A nanobody against a bacterial DUF5675 protein, trial by trial

Our target was a bacterial protein containing a DUF5675 domain, and the sequence used here may be just one domain of it.

The target sequence: MKRYVNIFRTKRSDHGTEGILSVGNFSCFTLELPWKDNQPNISCIPEGTYPVSIRISPKYNKVYHVSNVEGRKHILIHSGNLAGNVSKGLKTHVQGCILLGKYRGILVNQKAVLYSRPTVSAFMLFLDFEPFELIIHEAF

The starting binder, a nanobody of 116 residues: EVQLVESGGGQVETGGSLRLSCQASGSTRKLIVEAWFRQRPGKEREFVATIQYPDGYPTYGSSVKGRFTISRDNAKSTVYLQMNSLKPEDTAVYYCYAKRSKKNSWGQGTQVTVSS

Predicted starting complex, target first:
């Protein structure tokens, strides 16, 4: 049986694309870069359905990798707090990856997700590191 | 495509209950997820609850967990939101949402008003 994980993007700004991840009884907040026409390194990825599986990363060890994104590579679901518009001088911890957090908050005068590392760990454990289909919804 | 029609909104006193319905029609065979969102006065749209296919597992927003229950009647192609222990801050327009393959659908919204 194929497992579906949903991300509902609910707000966009120069501080990032804010969303909510849900699967079964698990939910958390997401943060991605603003939409910049799918340009590598500066944009969140398009809405759509993507296969996701575990990869080994030197930085993150076991990490979920989002595949089949047109024109993009190395899209991960990982820990971090900020995903701001760098062309406007805002900070980012990602170049297209998806950040998870238990809380929304403010860091360095930017919208952020908080408690990211424990949230990513809880997410991966909830799924028992199994592959899944990610559905990204523009729910503005 | 999928068309969604909400019903069951109205006015209720604090502590009361309402049950919202979202009837889906059209090409409903390949639904992946259905959800409820709401927009409170002066606020952005926020997530309330989801129900996933095929396992029917629900997810809830933190402000409604323990008070709201999402469920589905497959024979009627209808998703419900049972809202108990209502508070004035639950006053909002509630929107049904559905995803099938590559298409999203939104309902028209139904007003819920909780008076103190």
């Amino acid at each position: 049986m194929k497992r579906y994980v949903n991300i509902f993007r609910t707000k966009r700004s120069d501080h990032g694309t804010e969303g909510i991840l849900s699967v079964g009884n698990f939910s958390c907040f997401t943060l991605e870069l603003p939409w910049k026409d799918n340009q590598p390194n500066i944009s969140c990825i398009p809405e759509g359905t993507y296969p996701v599986s575990i990869r080994i990363s030197p930085k993150y060890n076991k990490v979920y990798h989002v595949s089949n994104v047109e024109g993009r590579k190395h899209i991960l679901i990982h820990s971090g707090n900020l995903a701001g518009n760098v062309s406007k001088g805002l900070k980012t911890h990602v170049q297209g990856c998806i950040l998870l957090g238990k809380y929304r908050g403010i860091l360095v005068n930017q919208k952020a997700v908080l408690y990211s590392r424990p949230t990513v760990s809880a997410f991966m454990l909830f799924l028992d590191f199994e592959p899944f289909e990610l559905i990204i919804h523009e729910a503005f | 495509e999928v068309q969604l029609v909400e019903s069951g909104g109205g006015q209720v006193e604090t502590g009361g209950s309402l049950r919202l319905s979202c009837q889906a029609s059209g090409s409903t065979r390949k639904l992946i997820v259905e959800a409820w969102f709401r927009q409170r006065p002066g606020k952005e749209r926020e997530f309330v609850a989801t129900i996933q296919y095929p396992d029917g597992y629900p997810t809830y927003g933190s402000s409604v967990k323990g008070r709201f229950t999402i469920s589905r009647d497959n024979a009627k192609s209808t998703v419900y939101l049972q809202m108990n222990s209502l508070k004035p801050e639950d006053t909002a327009v509630y929107y049904c949402y559905a995803k099938r393959s590559k298409k999203n659908s939104w309902g028209q919204g139904t007003q819920v008003t909780v008076s103190s």

The site lay largely on strands of the target, including Y4, N6, F8, I20, S22 and the stretch from I135 to E138, with loop residues such as G24, E47 and A139 alongside. Positions are counted straight along each chain, not by an antibody numbering scheme. Every structure and every shift in binding you will meet came from computation, and none was checked by experiment. Substitutions were always made in the nanobody, each time on the best design so far, which I will call the current lead.

We begin with P58F/K99L, in CDR2 and CDR3, which ranked worse than the start. A proline and a charged lysine both gave way to hydrophobic side chains. Neither design could be placed on the target with confidence, so contacts cannot tell us why. The start remained the current lead.

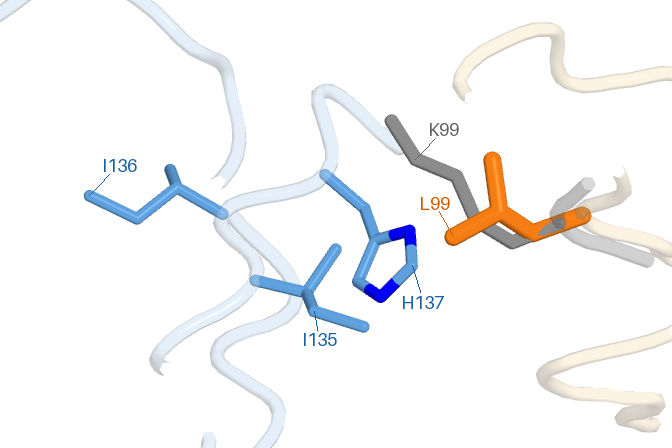
K99L near target I135, I136 and H137, with the old side chain in gray, the new one in orange and target residues in blue. Throughout, dashed lines are the polar contacts of just the one model drawn; the discussion ignores those that don't recur across predictions.

The second trial, D55Q/R100W, was predicted to bind better and became the current lead. It removed a negative charge from CDR2 and a positive one from CDR3. Neither new residue kept a steady contact with the target, so the gain has no direct explanation, and I cannot divide it between them. We did now have a pose to reason from.

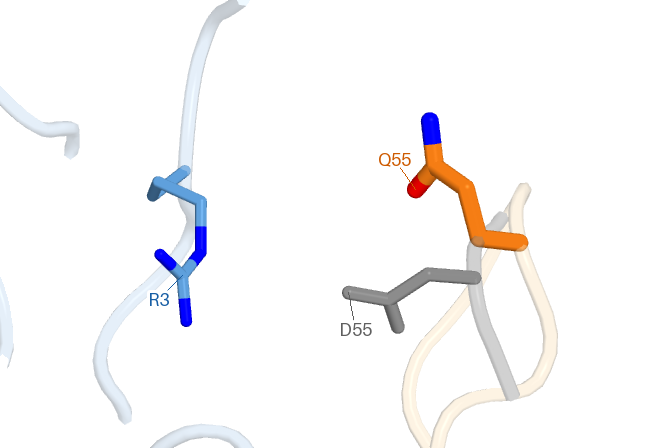
D55Q, shown with R3 of the target.

Next came Q52Y/K99Q, which ranked far worse. In the current lead, Q52 of CDR2 lay against target Y4 and hydrogen-bonded to its backbone and to target N6. K99 formed a salt bridge with target E47 and rested on H137. The variant had no dependable pose. Glutamine cannot supply lysine's charge, and tyrosine may have been too bulky at 52, so either could have been responsible.

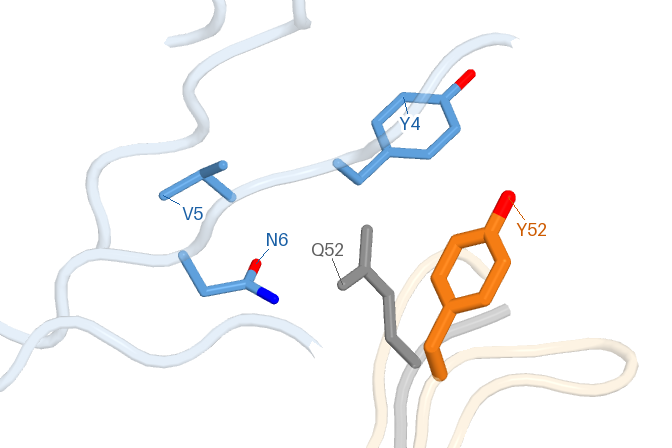
Q52Y beside target Y4, V5 and N6.

With A35Y/Y97S, predicted binding was far worse. A35 in CDR1 and Y97 in CDR3 had both touched target F8, and Y97 also met H137 through packing and a hydrogen bond. Afterwards the binder could not be reliably placed. Plausibly, a large ring crowded the space where alanine had fitted, while serine left a hole where a ring had been.

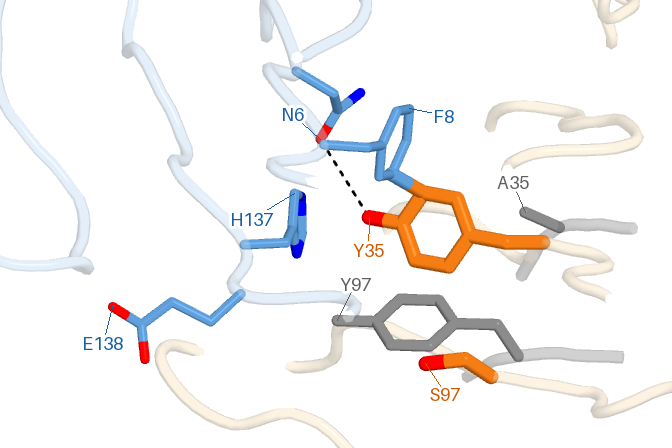
A35Y/Y97S with target N6, F8, H137 and E138.

V33I/Y57K ranked about level with the current lead, which we kept. V33 in CDR1 had touched target H137, and the slightly larger isoleucine reached F8 too. Position 57 in CDR2 had no lasting contact as either residue. The pose shifted: binder F37 gained target I20, and Y97 gained A139 and a hydrogen bond to the E138 backbone. Meanwhile A35 left F8, T59 left S22, and Q52 lost its bond to the Y4 backbone. The gains and losses seem to have cancelled.

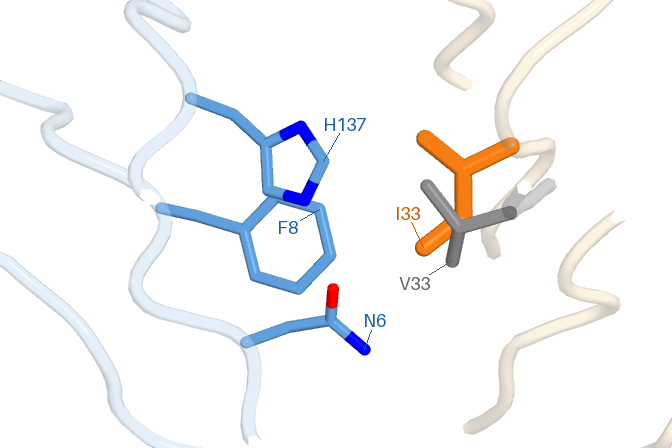
V33I among target N6, F8 and H137.

The CDR2 pair Q52W/Y53G was predicted to bind far worse. Y53 had only grazed target Y4, whereas Q52 had held both Y4 and N6, and the variant found no convincing pose. Tryptophan may not have fitted where glutamine did, though glycine could also have loosened the loop.

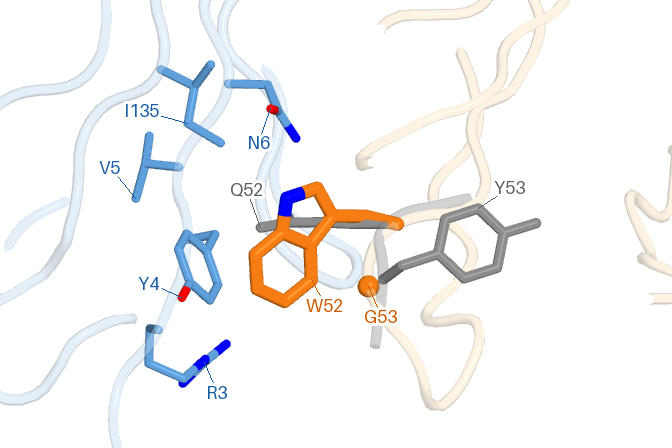
Q52W/Y53G laid onto the earlier design's pose, with target R3, Y4, V5, N6 and I135.

T50S/T59I, also in CDR2, ranked far worse. T50 had touched target F8, while T59 sat against S22 and hydrogen-bonded to the backbone of G24. The modelled placement became uncertain. Notice how modest the chemistry was: one position lost a methyl group, and the other traded its hydroxyl for hydrocarbon. Either the packing or the hydrogen bond may have mattered.

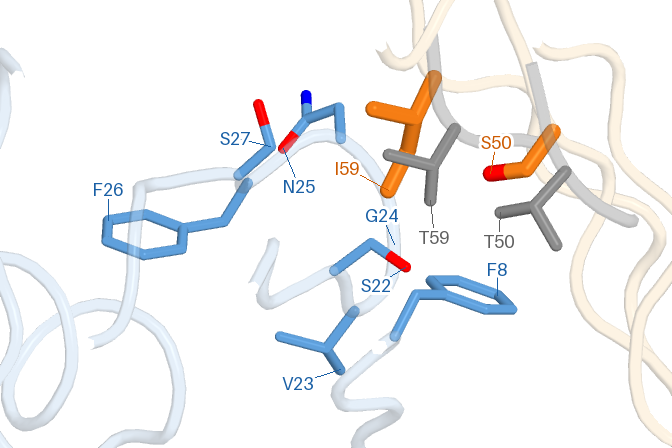
T50S/T59I with target F8 and the stretch from S22 to S27.

For Q52W/K99R, the prediction was far worse binding. No reliable pose remained to show the contacts with target Y4, N6, E47 and H137. Arginine retained the positive charge at 99, so charge alone did not protect this variant. But every large aromatic tried at 52 had accompanied a steep fall, so we cannot simply blame the arginine.

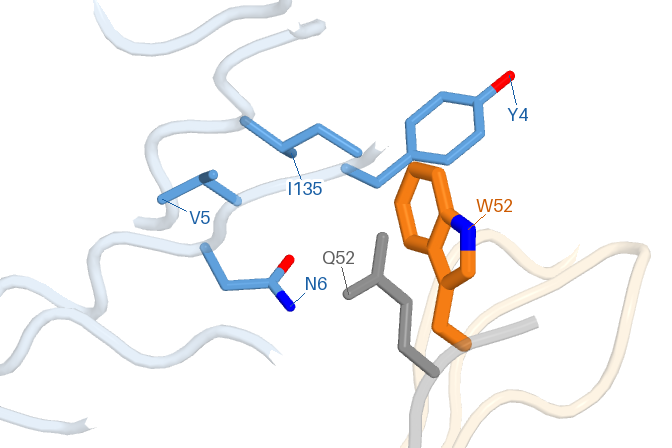
Q52W next to target Y4, V5, N6 and I135.

I32R/Y57L ranked worse, and its pose was uncertain. I32 in CDR1 had rested against target I135, while Y57 had no steady partner. Since position 57 had already taken lysine without evident cost, I suspect the arginine, a long charged chain replacing a hydrophobic contact.

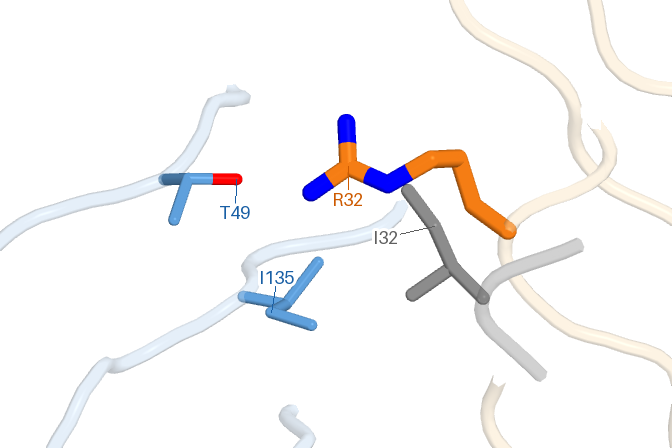
I32R alongside target T49 and I135.

Then came V33G/T59F, predicted to bind far worse. Glycine removed the side chain that had touched target H137, and phenylalanine put a ring without a hydroxyl where threonine had met S22 and G24. The binder could no longer be placed with confidence. As with isoleucine, a larger hydrophobic residue at 59 may have been a poor match for exposed backbone.

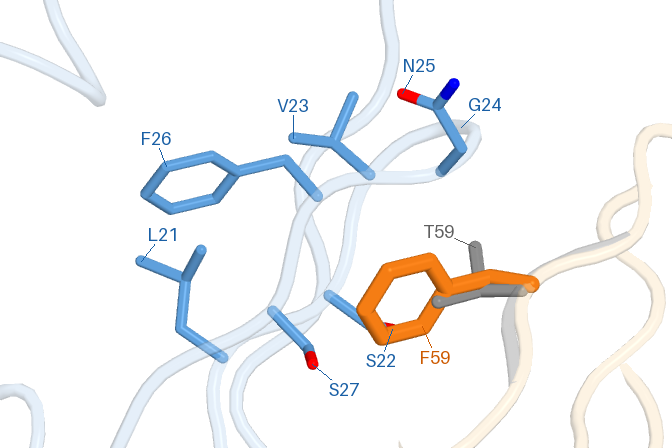
T59F laid onto the earlier design's pose, with target L21 through S27.

A35K/Y97R also ranked far worse, without a trustworthy pose. Both original residues had touched target F8, and Y97 had engaged H137 as well. Burying long, charged side chains against a phenylalanine is generally costly, which may be what happened here.

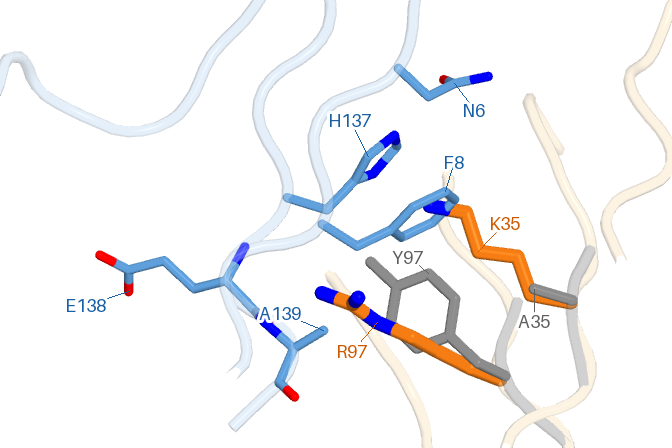
A35K/Y97R laid onto the earlier design's pose, with target N6, F8, H137, E138 and A139.

T59S/N104Y was predicted to bind far better and became the current lead. Serine kept a hydroxyl at 59 in a smaller side chain, and it lay against target V23 and G24, hydrogen-bonding to both backbones. In CDR3, N104 had scarcely reached target E47 and E138, whereas tyrosine settled against E138 and A139. Binder Y60 gained a backbone-to-backbone hydrogen bond with G24, and Y97 gained A139 and a bond to the E138 backbone. Y97 gave up its packing with H137, and Q52 its bond to the Y4 backbone. A closer fit at both edges of the site is a reasonable reading, though neither substitution can claim the credit alone.

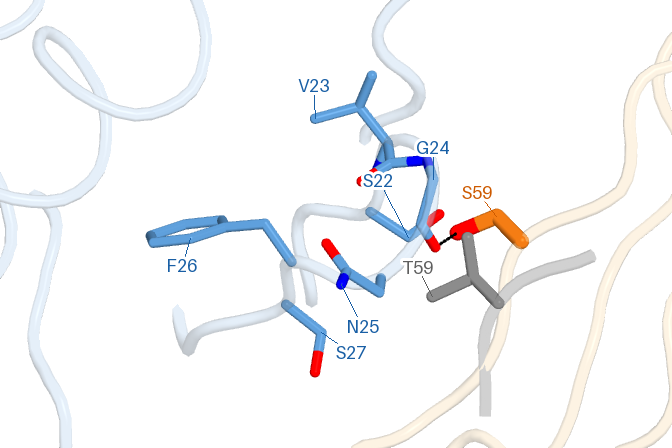
T59S facing target S22 through S27.

P54K/S59T ranked worse than this new lead. Position 54 in CDR2 stayed out of steady contact either way. The restored threonine still touched target V23 and G24, but hydrogen-bonded to S22 in place of their backbones, and the backbone of binder S62 gained a bond to S27. This hints that serine suited 59 better, although losing the proline could have changed the loop.

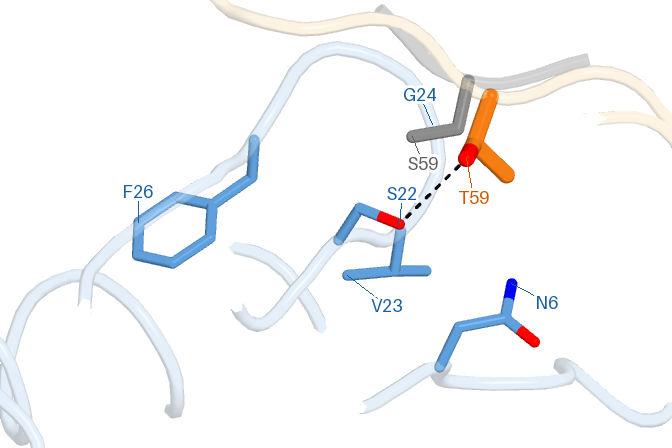
S59T with target N6, S22, V23, G24 and F26.

Q55N/Y97H was predicted to bind far worse. In the current lead, Q55 lay against target Y4, which the shorter asparagine only brushed. Histidine at 97 kept A139 but lost F8 and the hydrogen bond to the E138 backbone. Binder K99 lost its bond to H137 and Y104 its packing with A139, while S59 gained a bond to S22. Tyrosine's length and hydroxyl probably helped seat CDR3, though the shortening at 55 may have contributed to the fall.

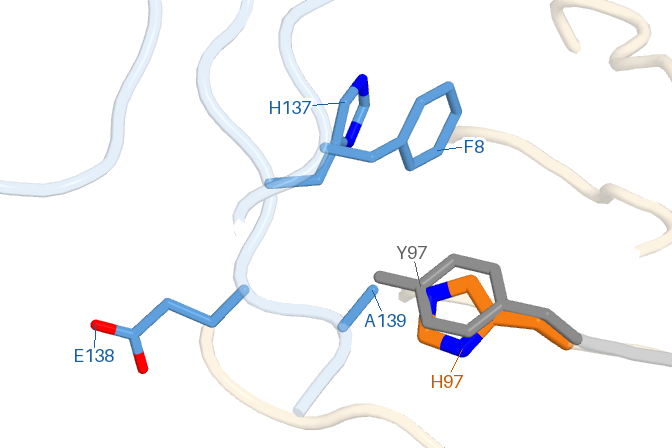
Y97H with target F8, H137, E138 and A139.

Q52L/Y53V ranked better and took over as the current lead. By this stage Q52 was simply packing against target Y4 and I135, and leucine did the same with a nonpolar side chain, which should suit those neighbours. Position 53 had no steady contact before or after. Binder Y57 gained Y4, the S62 backbone bonded to S27, and S59 exchanged its bonds to the V23 and G24 backbones for one to S22. Binder E44 lost a salt bridge with target R104. Since S59 gave up those backbone bonds in an improved design, they were evidently not essential. Leucine is the tempting explanation, but it was never tested without V53.

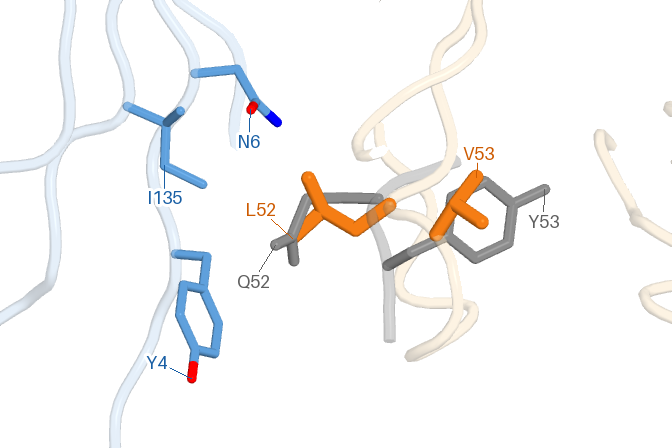
Q52L/Y53V near target Y4, N6 and I135.

That was the best design overall. It carried Q52L/Y53V/D55Q/T59S/R100W/N104Y, had a confidently modelled interface, and was predicted to bind far better than the start.

The final sequence: EVQLVESGGGQVETGGSLRLSCQASGSTRKLIVEAWFRQRPGKEREFVATILVPQGYPSYGSSVKGRFTISRDNAKSTVYLQMNSLKPEDTAVYYCYAKWSKKYSWGQGTQVTVSS

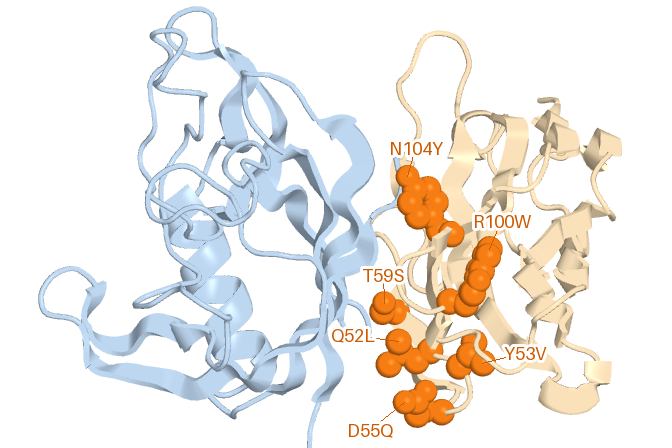
The whole final complex, with the target in pale blue, the binder in pale orange and side chains that differ from the start as orange spheres.

So what did this target want from a binder? Bearing in mind that substitutions always came in pairs, the predictions favored a close, uncharged surface around target F8, supplied by binder A35, T50, Y97 and the framework residues F37 and F47. They favored a small residue at 35 and tyrosine at 97, where it also reached the E138 backbone. Beside target H137 they favored valine or isoleucine at 33, and lysine at 99, which also paired with target E47. At the edges, they favored leucine at 52 against target Y4 and I135, a small hydroxyl-bearing residue at 59 against S22 to G24, and tyrosine at 104 against E138 and A139.

The predictions went against variants with large aromatics at 52, larger hydrophobic residues at 59, bulk at 35, charge at 32, 35 or 97, or any of the tested replacements for Y97 and K99. Those are the changes to avoid in a next design.